Nanobody mutations against a FaeA-like protein from Yersinia intermedia

The surface covered by this nanobody was a mostly helical patch on a FaeA-like family protein from Yersinia intermedia, where hydrophobic side chains lay among small polar ones. Every structure and binding outcome described here was computed, and none was measured.

The target sequence, possibly one domain of the protein: MQKEAVKTARSERQVTQVYGVLSTLCAQRYGPDGEIPPQSAWPKTRDIADLCDISIYLSRQVLLTLVARCKVQVTPHSINNSLRWFIIENKGTVVQGE

The starting nanobody: QVQLQESGGGLVQAGGSLRLSCAASGSTFNIVEMGWYRQAPGKEREFVAGIFPSGGTIYADSVKGRFTISRDNDTVYLQMNSLKPEDTAVYYCAARAFLGEKSLEFKTYWGQGTQVTVSS

Modelled complex:
Amino acid sequence: MQKEAVKTARSERQVTQVYGVLSTLCAQRYGPDGEIPPQSAWPKTRDIADLCDISIYLSRQVLLTLVARCKVQVTPHSINNSLRWFIIENKGTVVQGE
Amino acid sequence: QVQLQESGGGLVQAGGSLRLSCAASGSTFNIVEMGWYRQAPGKEREFVAGIFPSGGTIYADSVKGRFTISRDNDTVYLQMNSLKPEDTAVYYCAARAFLGEKSLEFKTYWGQGTQVTVSS
């Protein structure tokens, strides 16, 4: 129980870290009108892993967690040998104090 | 609350160098990124360089190979080499911090800006 609770708390820190890095990378890739770029321009798993200083495996694991939470989307197939990731905007949920 | 204090701007000839500094203070534990943006007259603010707590760095294509971002504790530096007139802008330090450890919402804090002018 305590080991799993500690692991869970550390995993949440990794989730926020990965999400923060991906958010920064995505912010630089929107088009002039705020349109999402082509998937070939989306960040790679290694881009996030390197900036977070974690393994590619852990980066993918955390990114898939974010996909499951509907915070990140992923390409159905690798593009140039990597899955590609992009932030999902919470447009349908204007709960955060509009 | 995060406070950012910039320094190091000035006037320099093309080909010259400047080093900008940005000291962060306050509630710095939730900072996920610090970096530099710039705004030239008549243009929108644009990203220049960023550094993450891991030490990982990213750069805008226009400055790669000429600018280097680094960090010493809560102070972030931007070493600007081979400066060009098109680098003339107000440079802003920025810090992105999550609103809480479990939150995926974050806020960007900005410094006051420091003028960099590169004469031809």

Positions run sequentially along each chain, without antibody numbering. In the starting model, the binder's CDR3 lay along target T16, Y19, G20 and S23, while CDR1 and CDR3 both reached target T24. CDR2 covered target V21, T24, L51 and C52, and the framework touched target Q28. Each candidate carried one binder mutation and was compared with the parent, the best design up to that point.

1. The first candidate changed R to D at position 96, in CDR3, and ranked far lower. The arginine had hydrogen-bonded to target T24, whereas the mutant could not be placed reliably on the target. Aspartate is much shorter and oppositely charged, so it probably could not reproduce that bond.

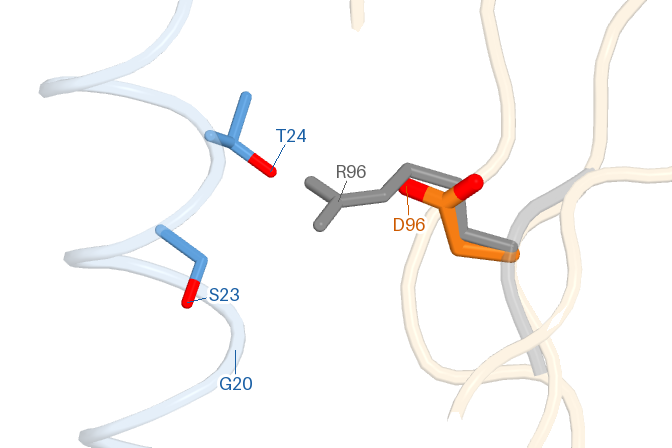
R to D at position 96, laid onto the parent's pose near target G20, S23 and T24, with the old side chain gray, the new one orange and target residues blue. Dashes in these pictures mark polar contacts in a single prediction; some don't hold up in repeat predictions, and the text doesn't count them.

2. Changing E to R at position 33, in CDR1, sent the candidate far lower. The glutamate had packed against target T24 and hydrogen-bonded to it; with arginine, no dependable complex emerged. A second positive charge near binder R96, which met the same threonine, may have been the difficulty.

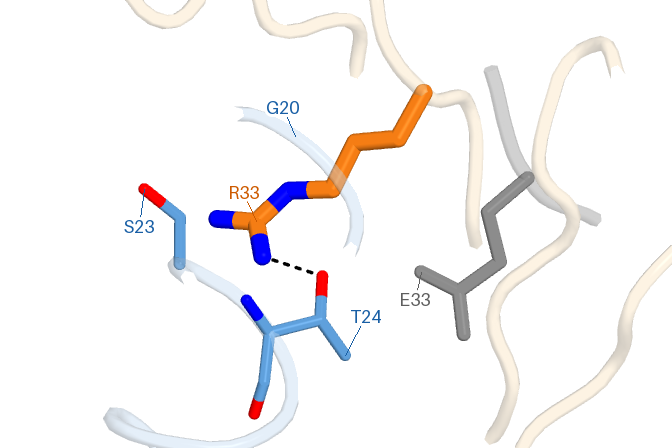
E to R at position 33, shown with target G20, S23 and T24.

3. With T to I at position 57, in CDR2, the ranking was about the same. Both side chains only grazed target L51, so the added hydrophobicity apparently found little to work with. The parent stayed.

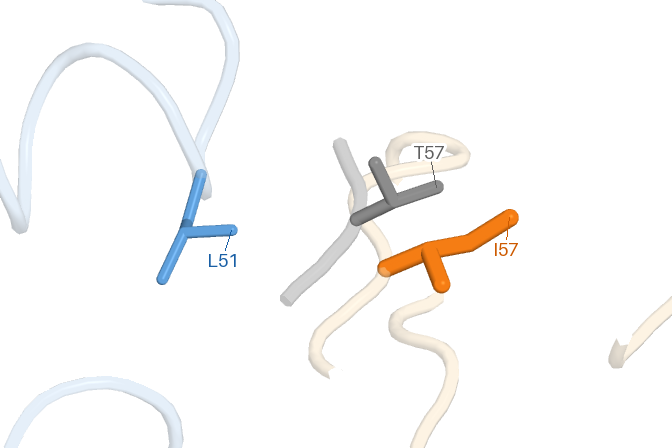
T to I at position 57, beside target L51.

4. L to W at position 104, in CDR3, also ranked about level. Leucine had rested on target T16, Y19 and K71. In a shifted pose, tryptophan kept Y19 and K71, left T16 and reached target V15, L66 and R69. This edge of the site had room for a large ring, but the wider coverage brought no predicted advantage, and leucine remained.

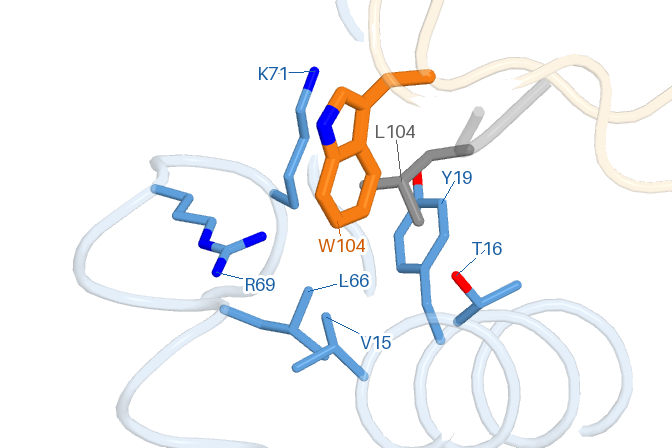
L to W at position 104, among target V15, T16, Y19, L66, R69 and K71.

5. The CDR3 mutation F to L at position 98 left the ranking essentially unchanged. Phenylalanine had covered target T16, Y19 and G20, while leucine kept only T16. Binder L104 picked up target V15 and binder F106 picked up target T16, perhaps making up the difference. The mutation was not kept.

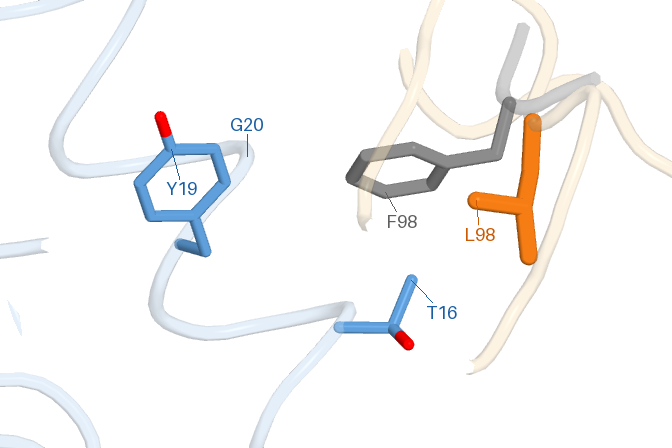
F to L at position 98, with target T16, Y19 and G20.

6. A candidate with R to Y at position 96 ranked far lower. Arginine's hydrogen bond to target T24 gave way to an unresolved binding pose. Tyrosine can donate a hydrogen bond too, but its rigid, neutral ring seemed a poor substitute for a flexible chain with a charged tip.

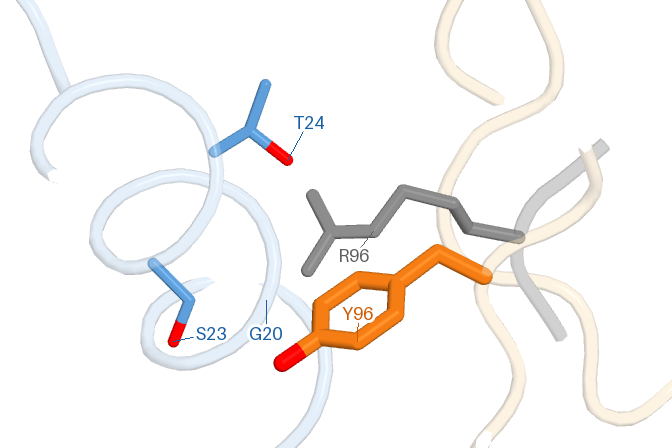
R to Y at position 96, near target G20, S23 and T24.

7. F to Y at position 52, in CDR2, placed the candidate far lower. The phenylalanine had packed against target V21, T24 and L51, and adding just a hydroxyl left the docking uncertain. That largely hydrophobic spot plausibly offered the hydroxyl neither room nor a partner.

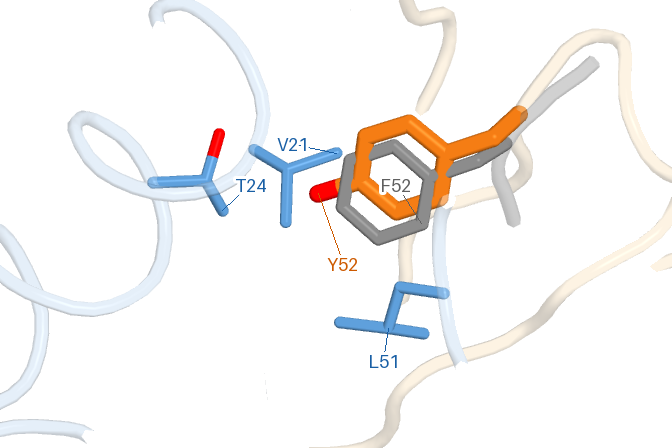
F to Y at position 52, against target V21, T24 and L51.

8. Next came I to F at position 58, in CDR2, which ranked lower. Isoleucine had leaned on target L51, and the mutant produced no trustworthy pose. Since both residues are hydrophobic, the ring's size or shape was the likelier problem.

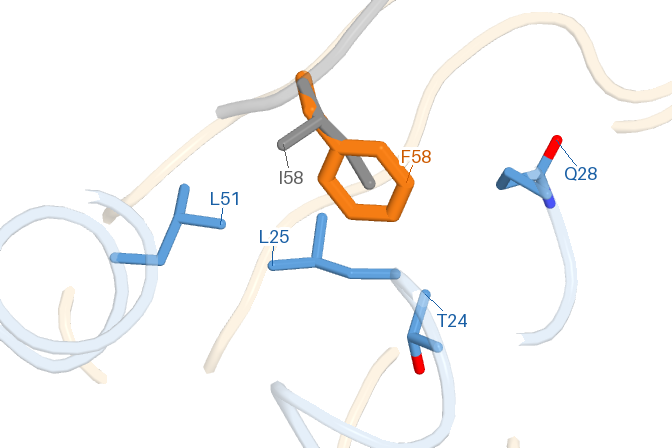
I to F at position 58, with target T24, L25, Q28 and L51.

9. With F to I at position 106, in CDR3, the candidate ranked higher and became the parent. Phenylalanine had lain against target S23, whereas isoleucine packed on target Y19. Binder R96 gained a hydrogen bond to S23 and packing against target T24, although binder E33 lost its bond to T24. Removing the ring may have opened the serine's hydroxyl to the arginine.

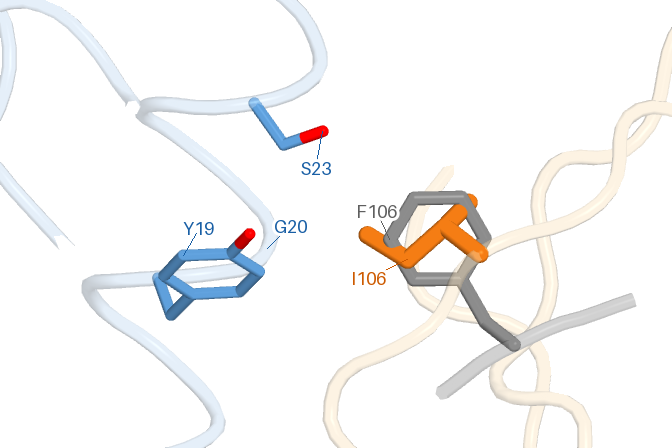
F to I at position 106, alongside target Y19, G20 and S23.

10. F to Y at position 52, now made alongside I106, ranked far lower. Phenylalanine had still been seated on target V21, T24 and L51, and tyrosine again yielded no convincing complex. The change in CDR3 had apparently made this spot no more welcoming to a hydroxyl.

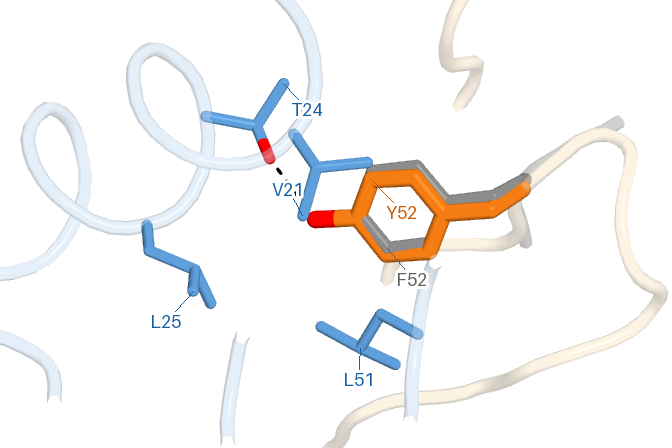
F to Y at position 52, with target V21, T24, L25 and L51.

11. After F to S at position 98, the candidate ranked roughly even with the parent. The ring had by then been packing only on target T16, which serine merely brushed, and binder R96 lost its packing on target T24. As with leucine, the result suggested that this ring contributed little, though the parent retained it.

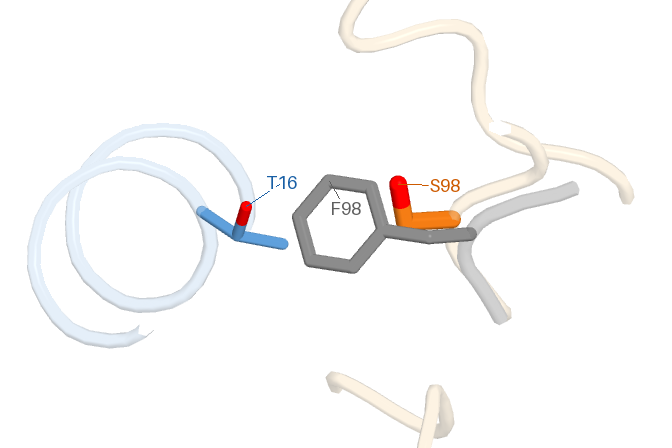
F to S at position 98 near target T16, with the old binder laid onto the new pose.

12. R to D at position 96, on the I106 parent, ranked far lower. Here arginine had hydrogen-bonded to both target S23 and T24 while packing on the latter. The aspartate version had no well-defined pose, consistent with a need for a long side chain that donates hydrogen bonds.

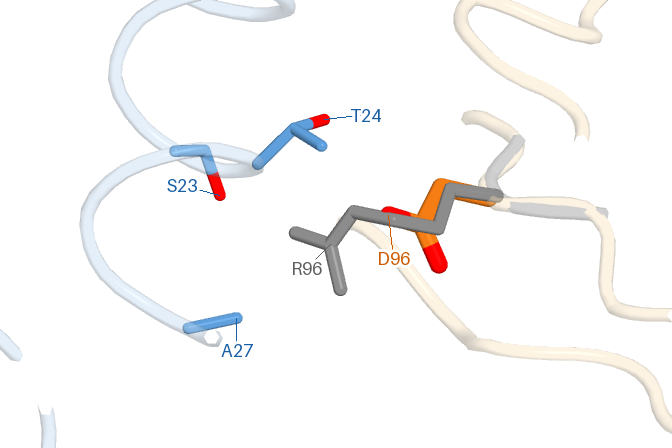
R to D at position 96, laid onto the parent's pose near target S23, T24 and A27.

13. Swapping F to I at position 52 ranked the candidate far lower. The ring had spanned target V21, T24 and L51, and without it the binder's placement was doubtful. Taken with tyrosine, this suggested that the spot required both the shape of a flat ring and a nonpolar tip.

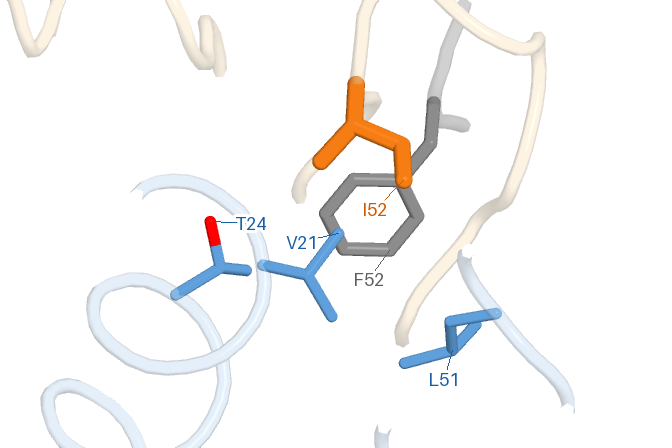
F to I at position 52, facing target V21, T24 and L51.

14. V to F at position 32, in CDR1, ranked higher and was carried forward with I106. Both residues packed on target G20. Binder E33 regained its hydrogen bond to target T24, while binder R96 lost its packing there. Glycine leaves a helix surface open, and a broad ring may have covered it better, though the contacts alone did not settle the cause.

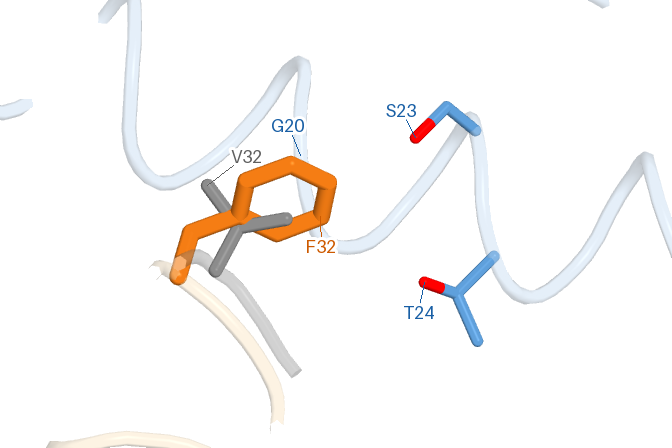
V to F at position 32, with target G20, S23 and T24.

15. I to L at position 58 made no real difference to the ranking. Isoleucine had only skimmed target L25 and Q28, whereas leucine packed against both. Unlike the earlier phenylalanine, a similarly sized aliphatic chain was tolerated, but it did not displace the parent.

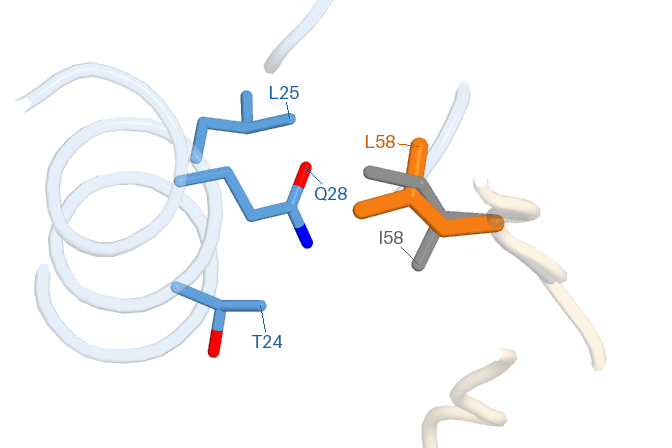
I to L at position 58, near target T24, L25 and Q28.

16. On the parent carrying F32 and I106, R to D at position 96 ranked far lower. This time a pose was available: where arginine had hydrogen-bonded to target T24, aspartate scarcely made contact. That supported the idea that it lacked the reach, although its charge may also have mattered.

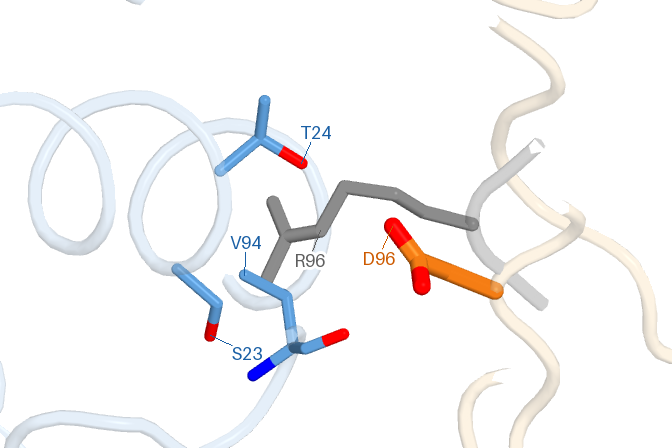
R to D at position 96, with target S23, T24 and V94.

17. The candidate with G to V at position 56, in CDR2, ranked far lower. Glycine had hardly touched target L51, and valine packed against it. However, binder F52 lost L51, and binder S54 lost both its hydrogen bond to the L51 backbone and its packing on target C52. Binder E44, in the framework, gained contact with target P32. Valine probably displaced the loop, either by bulk or by restricting its backbone.

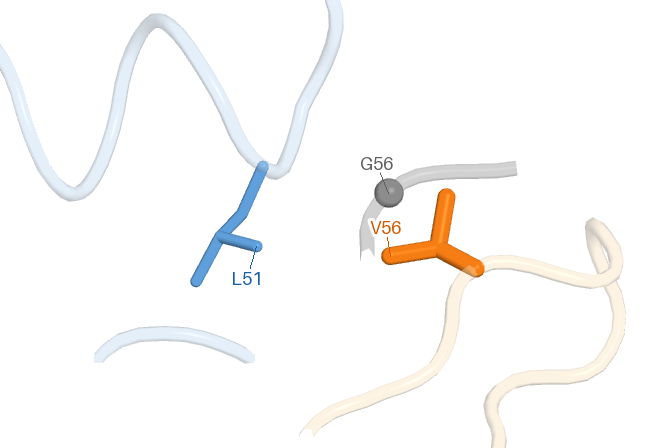
G to V at position 56, next to target L51.

18. With E to Y at position 33, the candidate ranked higher and became the parent. Tyrosine kept the packing on target T24 without glutamate's hydrogen bond. Binder I58 gained packing on target L25 and binder R96 on T24, while binder F98 lost target Y19. A neutral ring may have suited this crowded spot better than either charge, with R96 still supplying a hydrogen bond to T24.

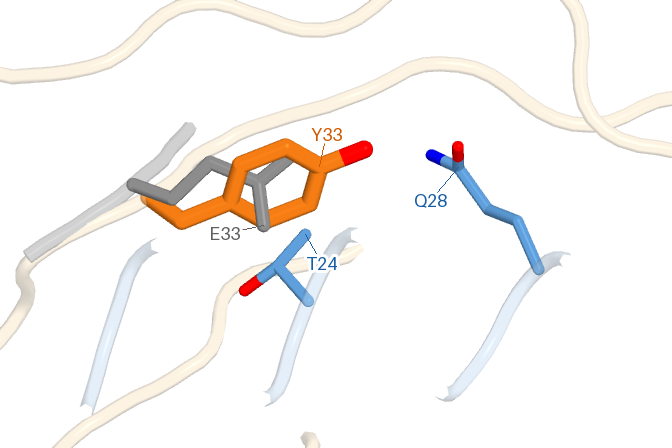
E to Y at position 33, with target T24 and Q28.

The best design overall combined F32, Y33 and I106. It ranked far higher than the start and had a confidently predicted interface.

The final nanobody: QVQLQESGGGLVQAGGSLRLSCAASGSTFNIFYMGWYRQAPGKEREFVAGIFPSGGTIYADSVKGRFTISRDNDTVYLQMNSLKPEDTAVYYCAARAFLGEKSLEIKTYWGQGTQVTVSS

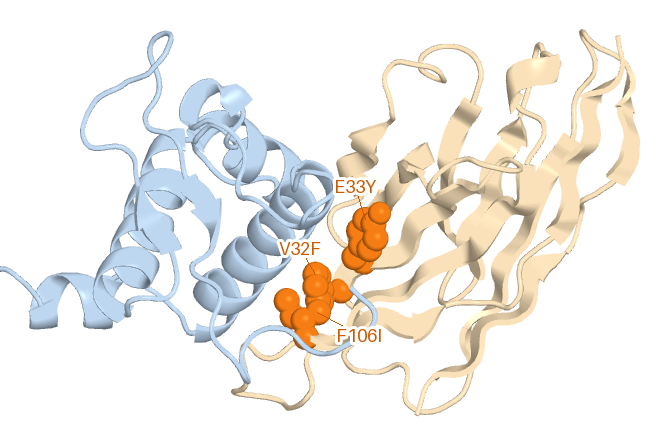
The whole final complex, with the target pale blue, the binder pale orange and side chains that differ from the start as orange spheres.

For this target, the predictions favored two anchors on the binder. One was R96, long and able to donate hydrogen bonds to target S23 and T24. The other was F52, a nonpolar ring against target V21, T24 and L51. Beside it, they favored glycine at binder position 56, with binder S54 bonded to the target L51 backbone and packed on target C52.

Around those anchors, the preferred binder residues were phenylalanine at 32 over target G20, tyrosine at 33 on target T24, isoleucine at 106 against target Y19, and isoleucine or leucine at 58 near target L25. Binder positions 57, 98 and 104 tolerated the substitutions tried, without gain.

The predictions argued against aspartate or tyrosine at binder position 96, tyrosine or isoleucine at 52, arginine at 33, valine at 56 and phenylalanine at 58. They favored added packing only where the anchors stayed in place.